The binding site on this Cu-Zn superoxide dismutase poses a problem of mixed chemistry. It is built largely from loops, with a few hydrophobic side chains scattered among serines, histidines and charged groups. A nanobody must cover the nonpolar patches while compensating the polar groups it takes out of water. All structures and effects on binding described here are computed, and none is measured.

Target sequence: MKCKIIAAIAMLTAASCGYAAEQEVPMNLVSADGKEVSIGKITIQETPYGLLFTPALHSLSEGIHGFHVHEKGNCAPALKDGKPVAALSAGGHFDPKNTGKHLGPWSPDGHLGDLPALFVTHDGKANYPVLAPRLNSLKEIKGRSLMLHAGGDNHHDHPEPLGGGGARMACGIIQ

Starting nanobody: QVQLVESGGGLVQPGRSLRLSCAASGYTFGDAYQAWYRQAPGKQRELVASILDEKDIDYADSVKGRFTISRDNGKNTVYLQMNSLKPEDTAVYYCNVNLDVYWGQGTQVTVSS

Computed backbone of the complex, before any changes:
């Protein structure tokens, strides 16, 4: 939480609340041909309870969208079976322990990059924050990417793989 | 299954008007990014109009002042009003949502004397 600092006399340090580390991530709609459309940003803040992701996004379809940290900080398309796929250069969900499982944001047995899904309201906006309790520092995800998917996320690999998110819809690089 | 279905195409004389509709089923798009593209025979597909929000609407230079994109969220539908049609507007017109995610099958517009 921010603290107001009133400096009446220089050089006397009061005990102060430090600002929590935070970072803004610009987000774009992505495509197989590399076209991007800016749709706002997501702010990431360190908290005592994990990383807090606060979207300020627009022009998205209404509903719940799968939301993940992907391994590589590269939102470019790449080829799969000879066909370009949007944001495939980002790699898979961030999984530093090589669990190979999509089990949601709370299970220690699944991808570390699996975050709570984002909610998009009827006006195409996402503003509601989500907390990732297993991520504690921005350093853990620096140089990675944030991904929104066209579908939702049921926090399991069934009936669809990777929670059912499907196509990669929006991407941003965590600098 | 999400589907986008275009309608309102046809054969018209130069100077006339058409209104294209794109209705979505299986999902509600709300104020998502929505666009119209067109592809004439032997040419690349090109952006015609896009609506990012109520105040951020883009048009291709060749259609500015003649075409208007709009949407009716109550009907889950996006429109393209095409006035003062020219033979150069002859193409298959495609509806698009979320840039690369959803595409319709297209509707033919033919403008000929």
């Amino acid at each position: 939480m921010k603290c107001k600092i009133i400096a009446a006399i220089a050089m006397l340090t009061a005990a102060s609340c430090g600002y929590a580390a935070e970072q803004e991530v610009p987000m774009n709609l992505v495509s197989a041909d590399g076209k991007e459309v800016s749709i706002g940003k997501i702010t990431i803040q360190e908290t005592p309870y994990g990383l807090l992701f606060t979207p300020a996004l627009h022009s998205l379809s209404e509903g719940i969208h799968g939301f993940h940290v992907h391994e590589k900080g590269n939102c470019a398309p790449a080829l799969k079976d000879g066909k370009p796929v949007a944001a495939l250069s980002a790699g898979g969900h961030f999984d530093p322990k090589n669990t190979g499982k999509h089990l949601g944001p709370w299970s220690p047995d699944g991808h570390l990059g699996d975050l709570p899904a984002l909610f998009v309201t009827h006006d195409g906006k996402a503003n509601y924050p989500v907390l990732a309790p297993r991520l504690n520092s921005l350093k853990e995800i620096k140089g990675r990417s944030l991904m929104l998917h066209a579908g939702g996320d049921n926090h399991h690999d069934h009936p669809e793989p990777l929670g059912g998110g499907g196509a990669r819809m929006a991407c941003g690089i965590i600098q | 299954q999400v589907q986008l279905v275009e309608s309102g195409g046809g054969l018209v004389q130069p100077g006339r008007s058409l209104r294209l509709s794109c209705a979505a089923s299986g999902y509600t798009f709300g104020d998502a990014y929505q666009a119209w593209y067109r592809q004439a025979p032997g040419k690349q597909r090109e952006l015609v109009a896009s609506i990012l929000d109520e105040k951020d609407i883009d048009y291709a230079d060749s259609v500015k002042g003649r075409f208007t994109i709009s949407r009716d969220n109550g009907k889950n539908t996006v429109y393209l009003q095409m006035n003062s049609l020219k033979p150069e507007d002859t193409a298959v017109y495609y509806c698009n949502v979320n840039l690369d995610v959803y595409w319709g099958q297209g509707t033919q517009v033919t403008v000929s004397s």

Residues are numbered sequentially along each chain, without an antibody numbering scheme. Each variant is made from, and compared with, the template, meaning the best design so far.

## Variant 1: F29W and D53S

In the nanobody, F29 of CDR1 grazes target L60, S61 and E62, while D53 of CDR2 only brushes target S59. Together, F29W and D53S are predicted to improve binding, and this variant becomes the template. W29 rests against S61, and S53 makes no lasting contact. The broader ring may cover the loop better, but neither mutation can be credited alone.

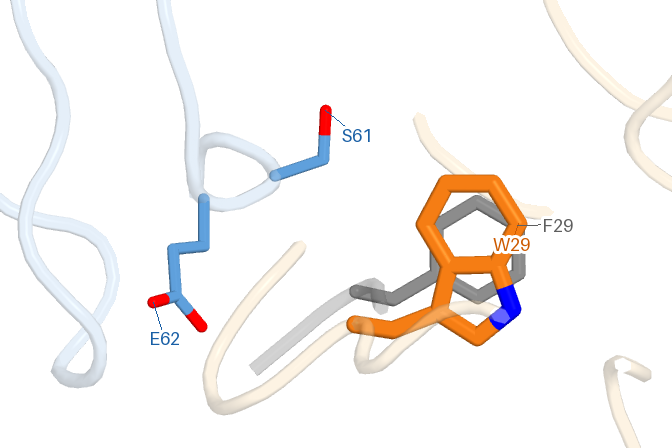
F29W beside target S61 and E62, with the old side chain gray, the new one orange and target residues blue. Dashes in these pictures mark polar contacts in a single prediction; the discussion ignores those that don't recur across predictions.

## Variant 2: N98V

N98, in CDR3, hydrogen-bonds to target S61 and lies against M169. Predicted binding is about the same with valine, so the template stays. V98 touches target L29, S61 and M169, while nanobody A32 loses contact with S61. New nonpolar packing may roughly repay the lost hydrogen bond.

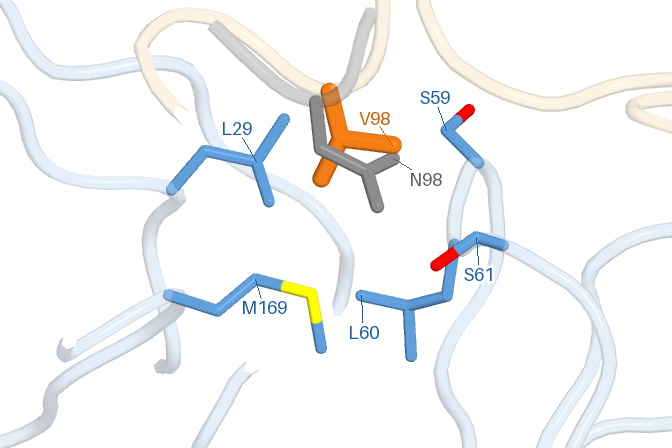
N98V among target L29, S59, L60, S61 and M169.

## Variant 3: A32T

The nanobody's A32, in CDR1, sits against target L60 and S61. Threonine here is predicted to impair binding and is not kept. The complex cannot be modelled with confidence, so its contacts are unknown. A branched side chain may crowd a space that suits a methyl group.

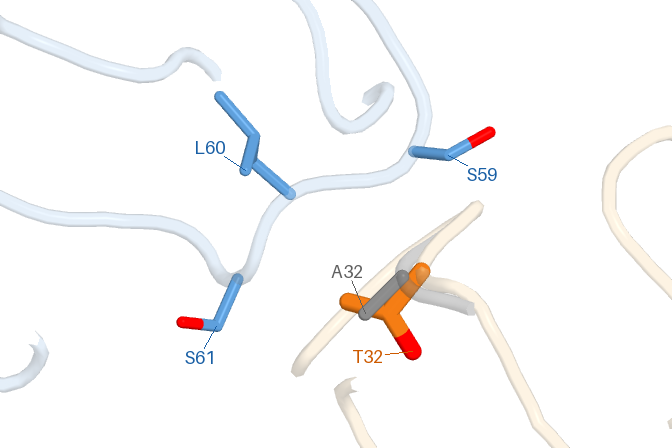
A32T near target S59, L60 and S61.

## Variant 4: Y33N

Y33 of CDR1 lays its ring on target L29 and V37, and its backbone hydrogen-bonds to that of S59. Y33N is predicted to impair binding severely and is discarded. No reliable binding arrangement emerges. A small polar amide probably cannot replace the ring's cover over two hydrophobic side chains.

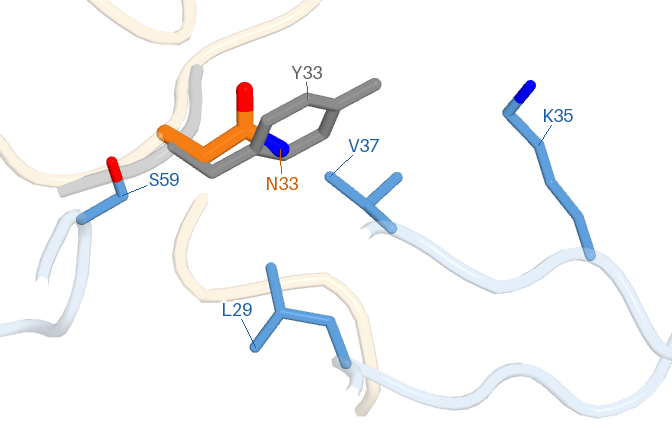
Y33N, superimposed on the template's pose, with target L29, K35, V37 and S59.

## Variant 5: D31E and L99R

Nanobody D31 touches target D123, and L99 of CDR3 nestles among target L29, V30, S31, K35, E36 and V37. The pair of mutations is predicted to impair binding, and both are dropped. E31 still meets D123. R99 keeps L29 and V37, forms a salt bridge with target D33 and hydrogen-bonds to the K35 backbone, while nanobody Y27 loses its bond to the target E62 backbone. The new polar contacts may not repay leucine's broader packing, though D31E could also contribute.

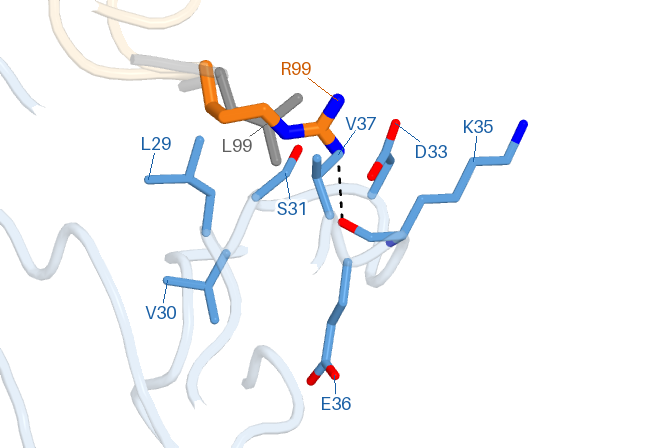
L99R near target L29, S31, D33, K35 and V37.

## Variant 6: W29L

The template's W29 leans on target S61. With leucine, predicted binding is greatly impaired, so tryptophan stays. The model finds no convincing placement for this variant. One lost contact hardly explains so large an effect, and an aromatic ring here may also support the shape of CDR1.

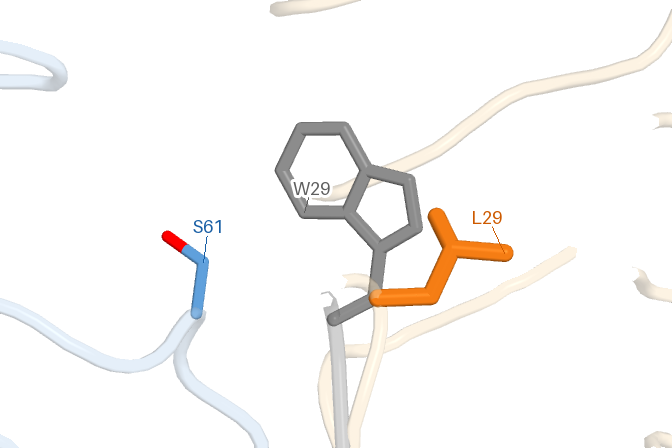
W29L beside target S61.

## Variant 7: D31Y

Nanobody D31 lies against target D123, acid beside acid. Tyrosine is predicted to improve binding, and D31Y joins the template. Y31 covers both H122 and D123. The gain plausibly comes from placing a ring against the histidine and removing a repulsion between like charges.

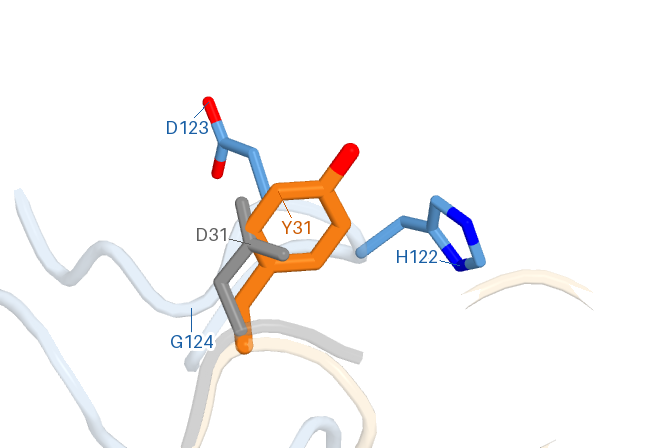
D31Y with target H122, D123 and G124.

## Variant 8: Y31E

Y31 now spans target H122 and D123. Exchanging it for glutamate is predicted to impair binding, and the template keeps tyrosine. E31 touches only D123, although nanobody Y27 gains contact with target S61. The result fits the idea that this spot prefers a neutral ring to an acid.

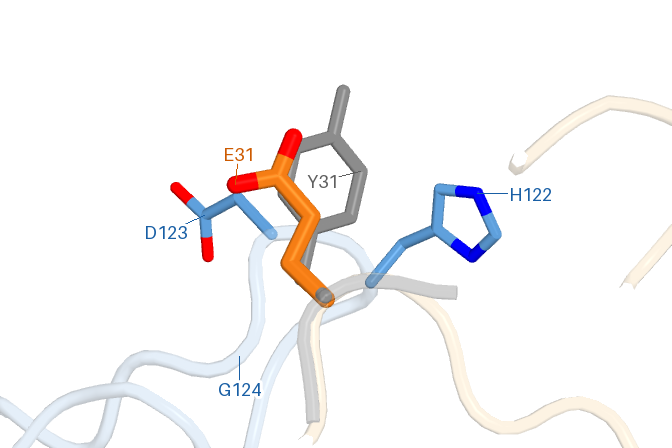
Y31E with target H122, D123 and G124.

## Variant 9: N98S and L99I

In CDR3, N98 contacts target S61 and M169, while L99 touches target L29, V30, S31, K35 and V37. These mutations together are predicted to impair binding, and neither is retained. S98 keeps M169 but loses the hydrogen bond to S61, and I99 no longer reaches V30 or K35. Either loss could be responsible, since serine is shorter and isoleucine branches closer to the backbone.

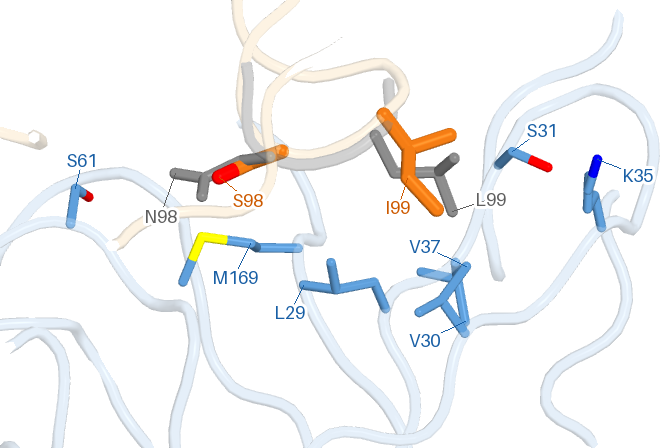
N98S and L99I among target L29, V30, S31, K35, V37, S61 and M169.

## Variant 10: A32L

The methyl group of nanobody A32 meets target L60 and S61. Leucine is predicted to impair binding, so alanine remains. L32 adds contact with S59, and the surrounding interface rearranges. Nanobody Y31 and N98 gain hydrogen bonds to S59, and N98 reaches target L29. However, Y33 loses its backbone bond to S59, Y31 leaves target H122, and nanobody L52 leaves target H58. The extra bulk seems to push its neighbours out of place.

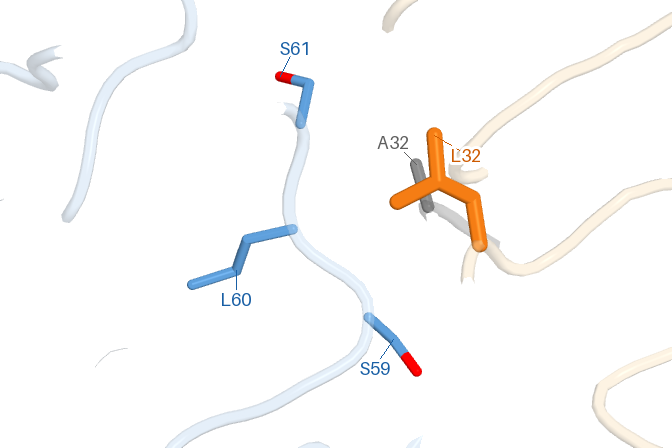
A32L against target S59, L60 and S61.

## Variant 11: K55G

K55, in CDR2, has no persistent contact with the target. Glycine leaves predicted binding essentially unchanged and is not adopted. G55 also makes no steady contact, but nanobody S53 gains hydrogen bonds to target S59, while L52 loses its own bond to S59 and its packing on V37 and H58. A more flexible loop may simply trade one set of contacts for another.

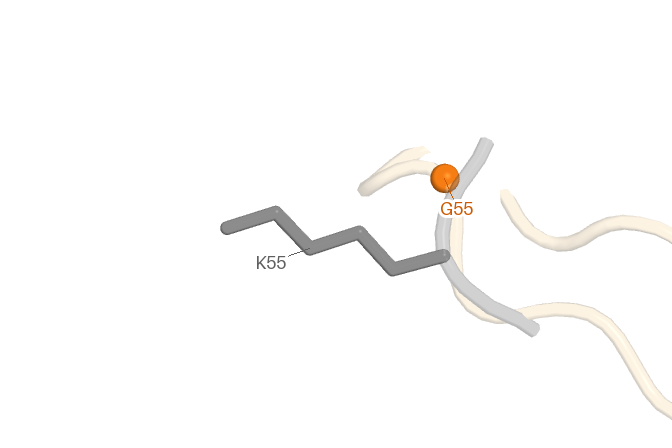
K55G, with no target residue close enough to be drawn.

## Variant 12: A32T and N98F

Nanobody A32 and N98 both meet target S61, with A32 also on L60 and N98 on M169. This combination is predicted to impair binding sharply and is set aside. The model gives no trustworthy pose. A32T was already unfavorable alone on an earlier template, and the larger setback suggests that phenylalanine adds crowding.

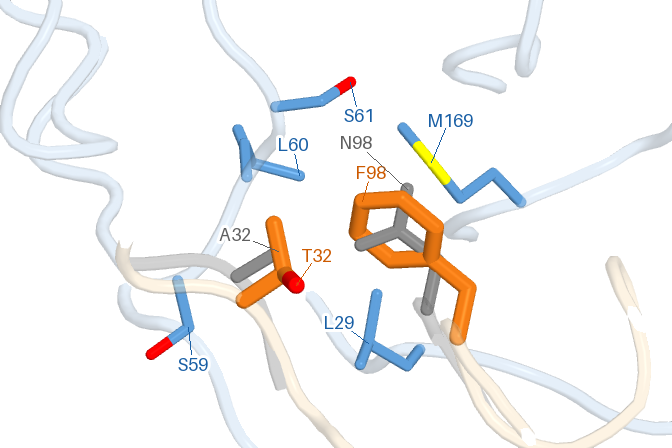
A32T and N98F near target L29, S59, L60, S61 and M169.

## Variant 13: A32E

The template still presents A32 to target L60 and S61. Predicted binding is impaired by glutamate, which is not carried forward. E32 keeps both contacts and adds a hydrogen bond to S61, so the contacts alone do not explain the decline. As with threonine and leucine, size may be the difficulty, here compounded by partly burying a charge.

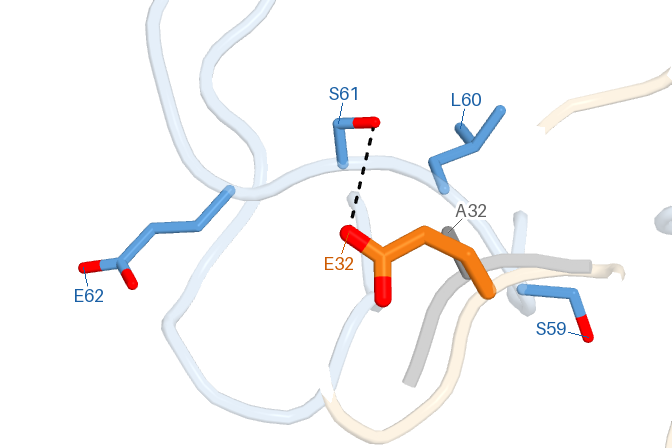
A32E near target S59, L60, S61 and E62.

## Variant 14: Y31F

Y31 of CDR1 rests on target H122 and D123. Removing its hydroxyl makes little difference to predicted binding, and the template is unchanged. F31 covers the same residues, which suggests that the ring does the work.

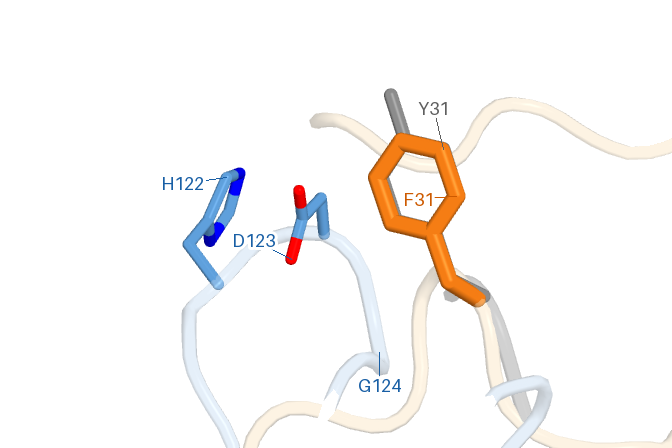
Y31F with target H122, D123 and G124.

## Variant 15: N98L

Nanobody N98 offers a polar amide to target S61 while touching M169. N98L is predicted to improve binding and enters the template. The hydrogen bond disappears, as does the contact of nanobody A32 with S61, but L98 packs against target L29, L60 and M169. Leucine appears to fill this hydrophobic cluster, reaching L60 where valine does not, with less bulk than phenylalanine.

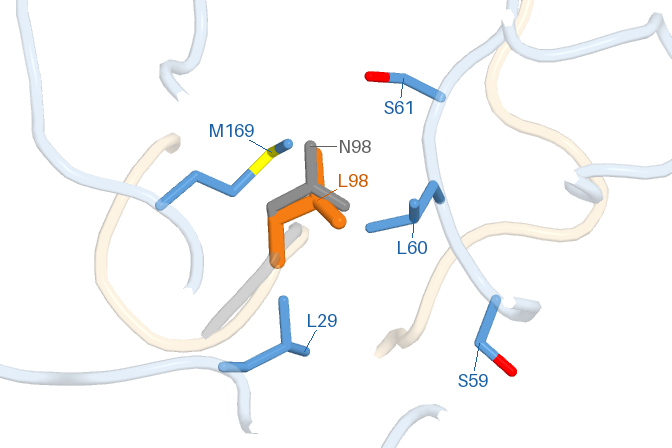
N98L among target L29, S59, L60, S61 and M169.

## Variant 16: T28N

T28 of CDR1 forms a backbone-to-backbone hydrogen bond with target E62. Asparagine is predicted to have no appreciable effect on binding, so threonine stays. N28 hydrogen-bonds to E62 and H122, while nanobody W29 loses contact with target S61. These changes may cancel, particularly as exposed hydrogen bonds must compete with water.

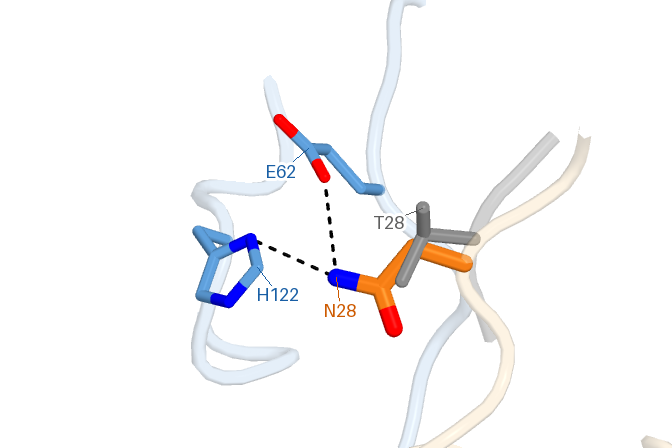
T28N with target E62 and H122.

## What the target wants

The best design is variant 15, which carries F29W, D31Y, D53S and N98L. It is predicted to bind far better than the starting nanobody, and its interface is modelled with confidence.

Final nanobody: QVQLVESGGGLVQPGRSLRLSCAASGYTWGYAYQAWYRQAPGKQRELVASILSEKDIDYADSVKGRFTISRDNGKNTVYLQMNSLKPEDTAVYYCNVLLDVYWGQGTQVTVSS

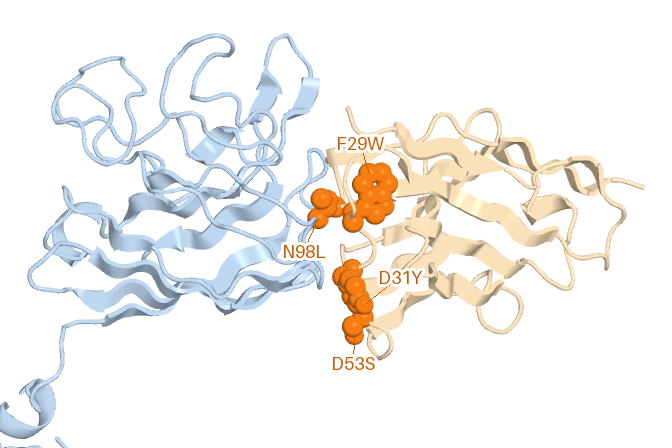
The final complex, with the target pale blue, the nanobody pale orange and the side chains that differ from the start as orange spheres.

The predictions favor nonpolar cover for the target's L29, V37, L60 and M169, supplied by nanobody Y33, L98 and L99. In CDR1 they favor an aromatic residue at 29, tyrosine or phenylalanine at 31 against target H122 and D123, and a small alanine at 32. Around these, nanobody T28, Y33 and L52 make backbone hydrogen bonds to target E62 or S59. Nanobody D100 bonds to the target A32 backbone, and V101 touches target A150 and M169, although neither nanobody residue is varied here.

The predictions disfavor leucine at nanobody position 29, an acid at 31, larger side chains at 32 and a small polar replacement at 33. Phenylalanine at 98 and arginine or isoleucine at 99 are also suspect, though each appears only alongside another mutation. At this site, well-fitted packing is predicted to count for more than added hydrogen bonds or salt bridges.